Student: What surface does this antibody Fv cover on its target, a bacterial nuclease?

Target: MAMTPEGKVKKKIVEQLKALGCYYFFPATGGYGKSGVPDIVGCYNGKFFGIECKAGKNTPTALQEKNLREISEAYGIACVVNEDNMNDIKQILGG

Starting Fv: VH: QVQLVQSGAEVKKPGASVKVSCKASGYSFIYYNIHWVRQAPGQGLEYMGWIFPGQGVTNYAQKFQGRVTMTRDTSISTVYMEVRRLRSDDTAVYYCATSLGDDAVWGQGTLVTVSS VL: DIVMTQSPSSLSASVGDRVTITCRASQNVDDDLHWYQHEPGKAPKLLIYAADSLAGGVTSRFSGSGSGTDFTLTISTLQPEDFATYYCLQSESRPLTFGGGTKVDIK

Predicted complex (target, then binder):
Amino acid sequence: MAMTPEGKVKKKIVEQLKALGCYYFFPATGGYGKSGVPDIVGCYNGKFFGIECKAGKNTPTALQEKNLREISEAYGIACVVNEDNMNDIKQILGG
Amino acid sequence: QVQLVQSGAEVKKPGASVKVSCKASGYSFIYYNIHWVRQAPGQGLEYMGWIFPGQGVTNYAQKFQGRVTMTRDTSISTVYMEVRRLRSDDTAVYYCATSLGDDAVWGQGTLVTVSS
Amino acid sequence: DIVMTQSPSSLSASVGDRVTITCRASQNVDDDLHWYQHEPGKAPKLLIYAADSLAGGVTSRFSGSGSGTDFTLTISTLQPEDFATYYCLQSESRPLTFGGGTKVDIK
């Protein structure tokens, strides 16, 4: 079975996070957590990061944008990742 | 409506520098890469590099390493691309571009002419 | 750098023809291969991303296929507005690299 377009984006991200040695996870809220959190969150070199994964025509919802803004305002690394930049995560996080 | 609007055409002498601006509107530009691409007269498209404006992280094609600097000013949603020590073969149209959803958004292009 | 070799470098075709353009990468680029259309005096236009996904607003006359090192752009029924230069772009490895282009001219 072919991987979904978003599944491919996530796979490319995870490969790079593993190569960097990041602490990361996929938030699961179950209705109890903060809404619109990024698909992947973690920490690298002492900095919190949030990665919103998108594929095809999809873009962040207003709530997802709010979470990205809050991360950025707290001096974390916030990014939206799609087929354009899914191979750039090592450099975005690691420099 | 997403737009990238570039600064106007420039004429420069060899040895000078040029700085092209690219102002983003209609989206939250700090979360996405912005790419720079040029095309010299009669030539194909040439990739120069990208900047991630949120962190200011850059990646340059090896040909341009050491001569090109990309920067940003997040307060006005603008990125800049500077080419130093210009040569006549740097004459080209320079484009900024970003990818949003299933589309690519390009600036209108900036002609830089390098002549003595 | 990954070298992207396009074939042919140019071709002549008539309206209604099926046109096929190929792009070969010097090493594996997975499906991180994109196709652009470029007309003189305009910004490039994305046609196909991720090897086979149609970009927003692009006519289904365009299609892409391939993975790894060998990729194909197909125009099923050439129209007058399709006479342009076509470029492939790989985004798997850094730096990103364009192919040399394929100019499609009217016969």

Tutor: It covers a hydrophobic patch around Cys79, Val80 and Ile92, a polar stretch from Glu83 to Asp88, and the helical Lys8 and Lys12. Numbering is sequential along each chain. All structures and binding effects here are computed, not measured.

Student: Heavy-chain Phe52 packs against target Cys79 and Ile92, heavy-chain Ser99 touches Asp84, and light-chain Asp31 salt-bridges Lys8. Does heavy-chain Phe52Leu/Ser99Thr with light-chain Asp31Thr strengthen or weaken the complex?

Tutor: It is predicted to weaken it greatly. The threonines hydrogen-bond to Asp84 and Lys8, but the salt bridge goes and Leu52 loses Cys79. Either loss may matter. The starting Fv remains the template, our best so far.

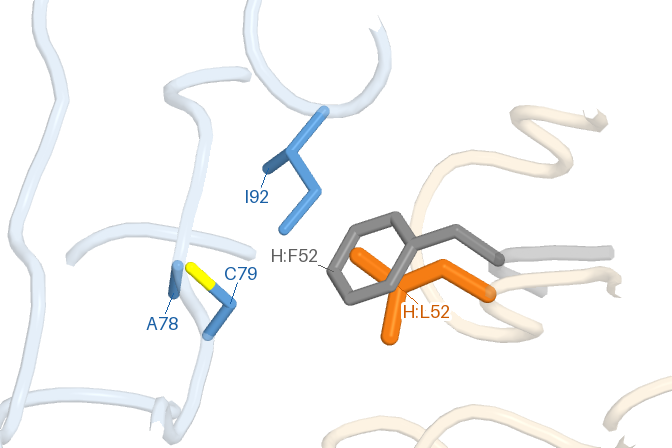
Heavy-chain Phe52Leu, old side chain gray and new orange, with target Cys79 and Ile92 in blue. These views use one predicted model apiece and draw its polar contacts as dashes; some don't hold up in repeat predictions, and the text doesn't count them.

Student: Heavy-chain Asn33 hydrogen-bonds to target Asp88; light-chain Val29 makes no lasting contact. Could Asn33Gln/Val29Ile tighten the hold?

Tutor: No, a much looser hold is predicted. Gln33 adds target Asn85, but heavy-chain Trp50 loses its Asp88 hydrogen bond and His35 its Asp84 packing. Perhaps the longer amide crowds its neighbours.

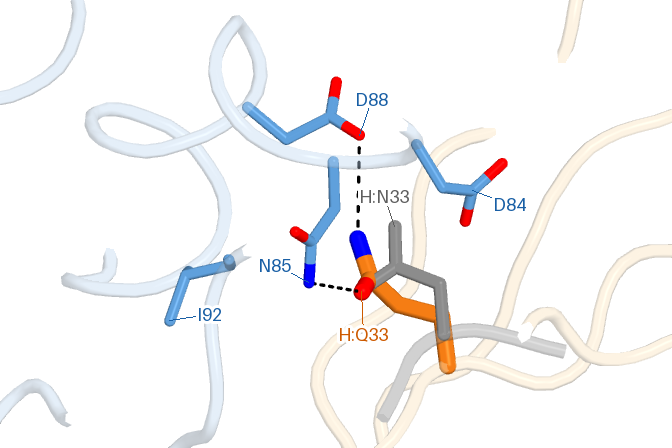
Heavy-chain Asn33Gln beside target Asp84, Asn85 and Asp88.

Student: Light-chain framework Tyr49 rests against target Gly56 and Glu83. Would Tyr49Leu hurt binding?

Tutor: Yes, it's predicted to hurt. Leucine keeps only Glu83, probably lacking the ring's reach across both target loops.

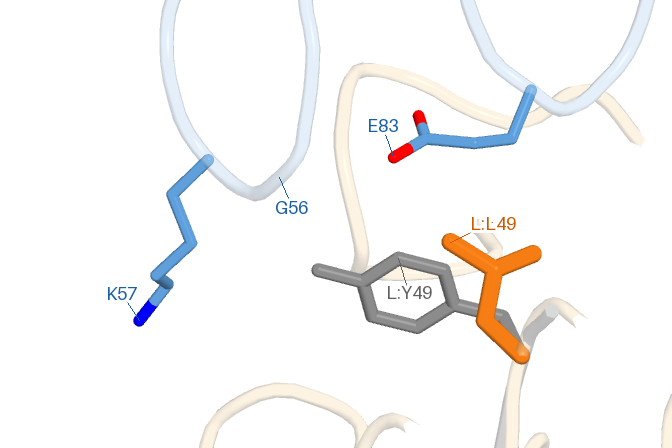
Light-chain Tyr49Leu with target Gly56 and Glu83.

Student: Returning to the CDR-H2 ring on target Cys79 and Ile92, is heavy-chain Phe52Tyr affinity-enhancing, affinity-reducing or affinity-neutral?

Tutor: Affinity-reducing, as modelled. Tyrosine keeps that packing and hydrogen-bonds to Ala78's backbone, but heavy-chain Tyr31 and Trp50 lose hydrogen bonds to Val80 and Asp88. Accommodating the hydroxyl seems to disturb the surroundings.

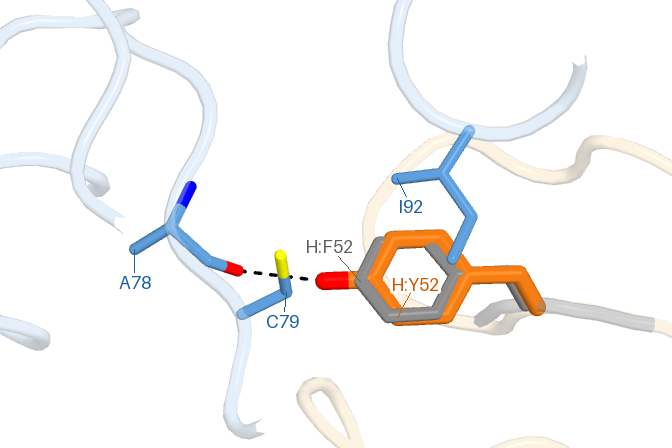
Heavy-chain Phe52Tyr near target Ala78, Cys79 and Ile92.

Student: Heavy-chain Asn59 hydrogen-bonds to target Gln91; light-chain Arg94 touches Asn87 and salt-bridges Asp88. Does Asn59Trp/Arg94Asn strengthen or weaken the complex?

Tutor: The predicted complex is far weaker. Its geometry is too uncertain to describe, though added bulk or the lost positive charge could be responsible.

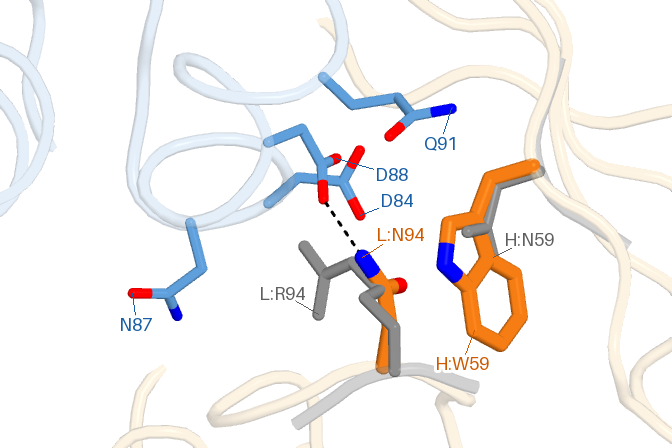
Light-chain Arg94Asn and heavy-chain Asn59Trp with target Asn87, Asp88 and Gln91.

Student: Could heavy-chain Asn59Ile with light-chain Asp31Ile/Tyr49Leu, replacing partners of target Gln91, Lys8, Gly56 and Glu83, give a tighter hold?

Tutor: No, the computed hold is far looser, with no reliable placement. Tyr49Leu is unfavorable alone, and removing polar partners may compound that.

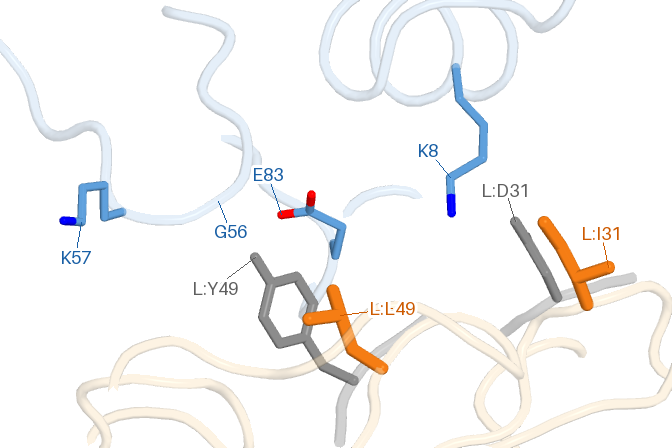
Light-chain Tyr49Leu/Asp31Ile, laid onto the template's pose, near target Lys8, Gly56 and Glu83.

Student: Heavy-chain Tyr31 lies against target Leu68, Ala78, Cys79 and Val80 and hydrogen-bonds to Arg69's backbone; light-chain Asp30 salt-bridges Lys12. Would Tyr31Phe/Asp30Glu hurt binding?

Tutor: No, it's predicted to help, and this becomes the template. Phe31 keeps the packing and a backbone hydrogen bond with Val80, and now leans on Arg69, which also bonds to heavy-chain Ser28. Glu30 retains Lys12. The largely hydrophobic pocket may prefer a plain ring, but neither substitution is tested alone.

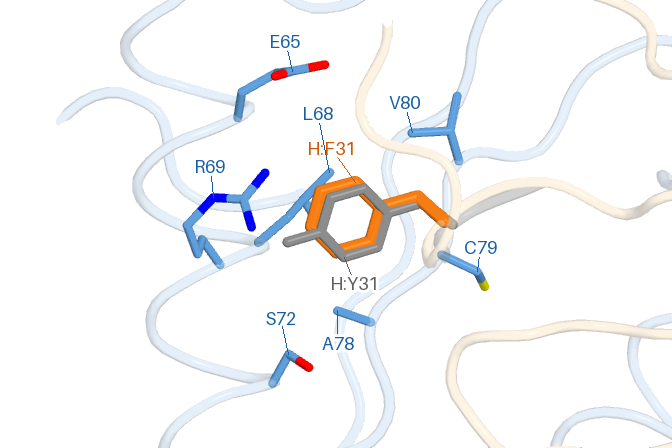
Heavy-chain Tyr31Phe among target Leu68, Arg69, Ala78 and Val80.

Student: Heavy-chain Phe31 fills that pocket, while Gly101 grazes target Gly56 through Thr59 and Asn82. How would you categorise heavy-chain Phe31Glu/Gly101Phe?

Tutor: Strongly affinity-reducing in the prediction, with no dependable structure. Burying a carboxylate is probably costly, and a ring may not fit where glycine sits.

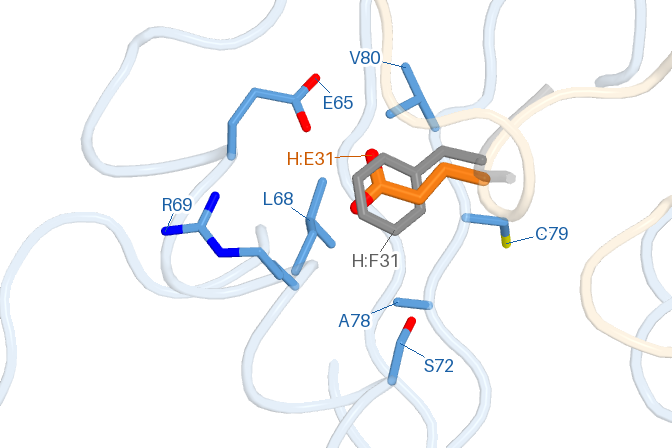
Heavy-chain Phe31Glu among target Leu68, Ala78, Cys79 and Val80.

Student: Heavy-chain Ser99, in CDR-H3, touches target Asp84. Does Ser99Arg strengthen or weaken the complex?

Tutor: It strengthens the modelled complex and joins the template. Arginine keeps the Asp84 contact and salt-bridges Glu83, so its length and charge likely suit this acidic loop.

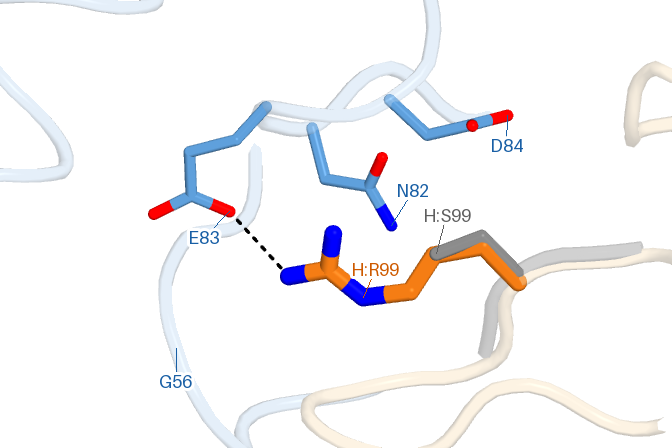
Heavy-chain Ser99Arg beside target Glu83 and Asp84.

Student: Heavy-chain Ser28 hydrogen-bonds to target Glu65. Light-chain Ser53 has no regular partner, and light-chain Glu92 salt-bridges Lys12. Could Ser28Ala/Ser53Arg/Glu92Gly tighten the hold?

Tutor: No, the predicted hold stays similar, so the template stands. Ala28 touches Glu65, Arg53 meets target Pro5, and Gly92 loses the bridge. Light-chain Glu30 and Asp32 still pair with Lys12, perhaps cushioning that loss.

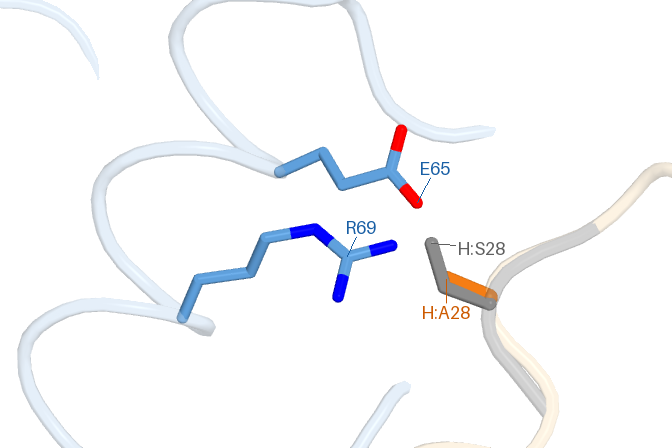
Heavy-chain Ser28Ala near target Glu65 and Arg69.

Student: Heavy-chain Asp103 lacks a consistent target contact. Would heavy-chain Ser28Ala/Asp103Arg, again replacing Glu65's partner, hurt binding?

Tutor: No real effect is expected. Ala28 rests on Glu65, and Arg103 stays unengaged, which may explain why reversing its charge is tolerated.

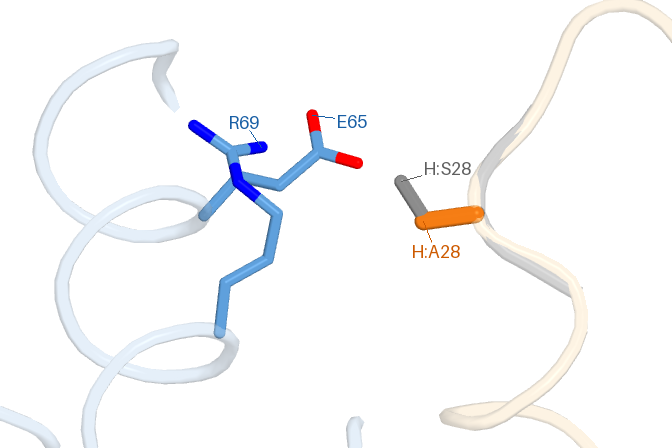
Heavy-chain Ser28Ala with target Glu65 and Arg69.

Student: Heavy-chain Asn33 now hydrogen-bonds to target Asn85 and Asp88. Heavy-chain Asp102 touches Lys57 and bonds backbone to backbone with Gly56, while light-chain Arg94 salt-bridges Asp88. Which category fits Asn33Ser/Asp102Ser/Arg94His?

Tutor: Affinity-reducing, by prediction. Ser102 preserves the backbone bond, but Ser33 bonds only to Asn85 and His94 merely touches Asp88. Losing polar partners for Asp88 is a plausible cause, although heavy-chain His35 also loses its Asp84 hydrogen bond.

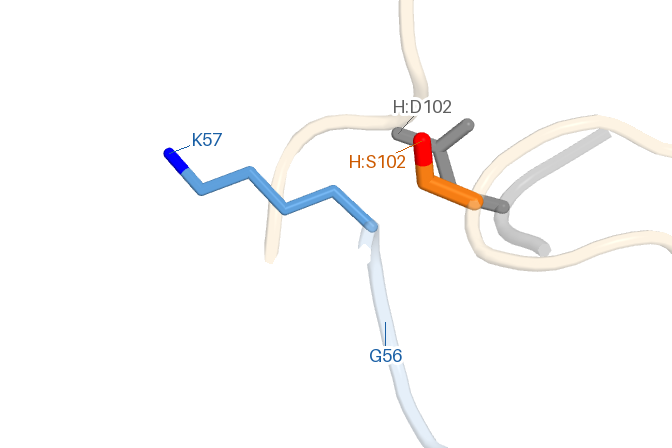
Heavy-chain Asp102Ser beside target Gly56 and Lys57.

Student: Does heavy-chain Ser28Ala alone, removing the hydroxyl bonded to target Glu65, strengthen or weaken the complex?

Tutor: Neither, as computed. Alanine still touches Glu65, suggesting the hydrogen bond adds little.

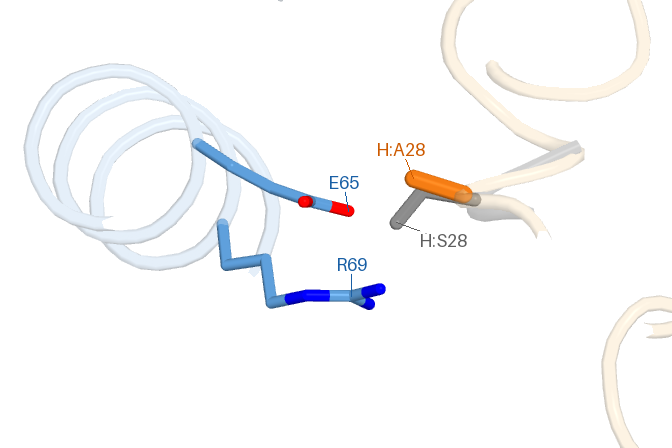
Heavy-chain Ser28Ala alongside target Glu65 and Arg69.

Student: Heavy-chain Ser28 bonds to target Glu65, heavy-chain Tyr32 contacts Val80, and light-chain Asp31 pairs with Lys8. Could Ser28Asn/Tyr32Met/Asp31Leu tighten the hold?

Tutor: No, the modelled hold stays similar, and the template is unchanged. Met32 maintains the Val80 contact, while Asn28 and Leu31 only skim the target. That Lys8 salt bridge appears dispensable here.

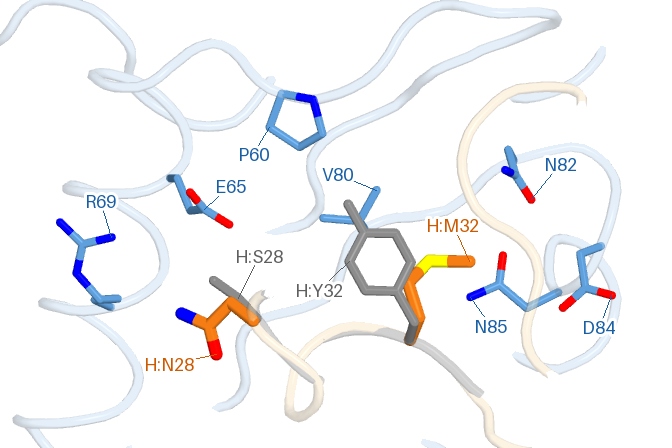
Heavy-chain Tyr32Met/Ser28Asn with target Glu65, Arg69 and Val80.

Student: Heavy-chain Ile34 has no stable target contact, Gln55 touches target Ile77, and Leu100 just brushes Thr59. Would heavy-chain Ile34Met/Gln55Ile/Leu100Tyr hurt binding?

Tutor: No, it's predicted to help, making this the template. Ile55 spans target Ile77 and Ile92, though heavy-chain Val57 loses Ile92. Tyr100 settles against Thr59, and Met34 stays unengaged. Broader packing probably helps, but no single substitution can take the credit.

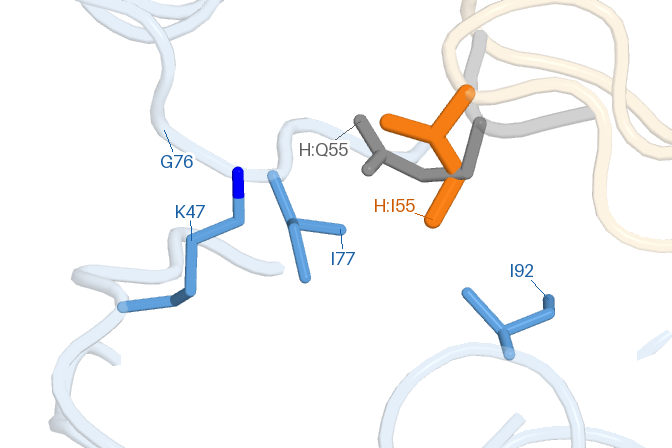
Heavy-chain Gln55Ile near target Ile77 and Ile92.

Student: Which design is best overall?

Tutor: The one carrying heavy-chain Tyr31Phe/Ile34Met/Gln55Ile/Ser99Arg/Leu100Tyr and light-chain Asp30Glu. It is predicted to bind far better than the start, with a confidently modelled interface.

Its sequence: VH: QVQLVQSGAEVKKPGASVKVSCKASGYSFIFYNMHWVRQAPGQGLEYMGWIFPGIGVTNYAQKFQGRVTMTRDTSISTVYMEVRRLRSDDTAVYYCATRYGDDAVWGQGTLVTVSS VL: DIVMTQSPSSLSASVGDRVTITCRASQNVEDDLHWYQHEPGKAPKLLIYAADSLAGGVTSRFSGSGSGTDFTLTISTLQPEDFATYYCLQSESRPLTFGGGTKVDIK

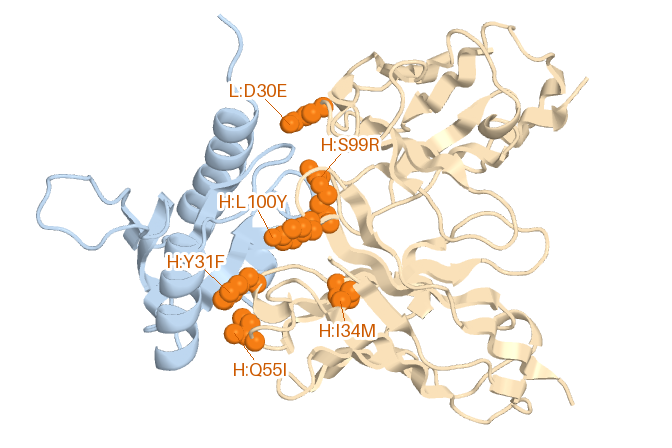
The final complex, target pale blue and binder pale orange, with changed side chains as orange spheres.

Student: What does this target want from a binder?

Tutor: The predictions favor nonpolar rings at heavy-chain 31 and 52 over the patch around target Cys79, and arginine at heavy-chain 99 beside Glu83. Heavy-chain Ile55 and Tyr100 probably extend the packing. They also favor keeping light-chain Tyr49, acidic light-chain residues facing Lys12, and the polar partners of Asp84, Asp88 and Gln91: heavy-chain Asn33, His35, Trp50 and Asn59, and light-chain Arg94. Heavy-chain 28 is tolerant.

They disfavor tyrosine at heavy-chain 52 and leucine at light-chain 49. Less certainly, since those substitutions come in groups, they argue against putting charge into the hydrophobic pocket or disturbing the network around Asp88.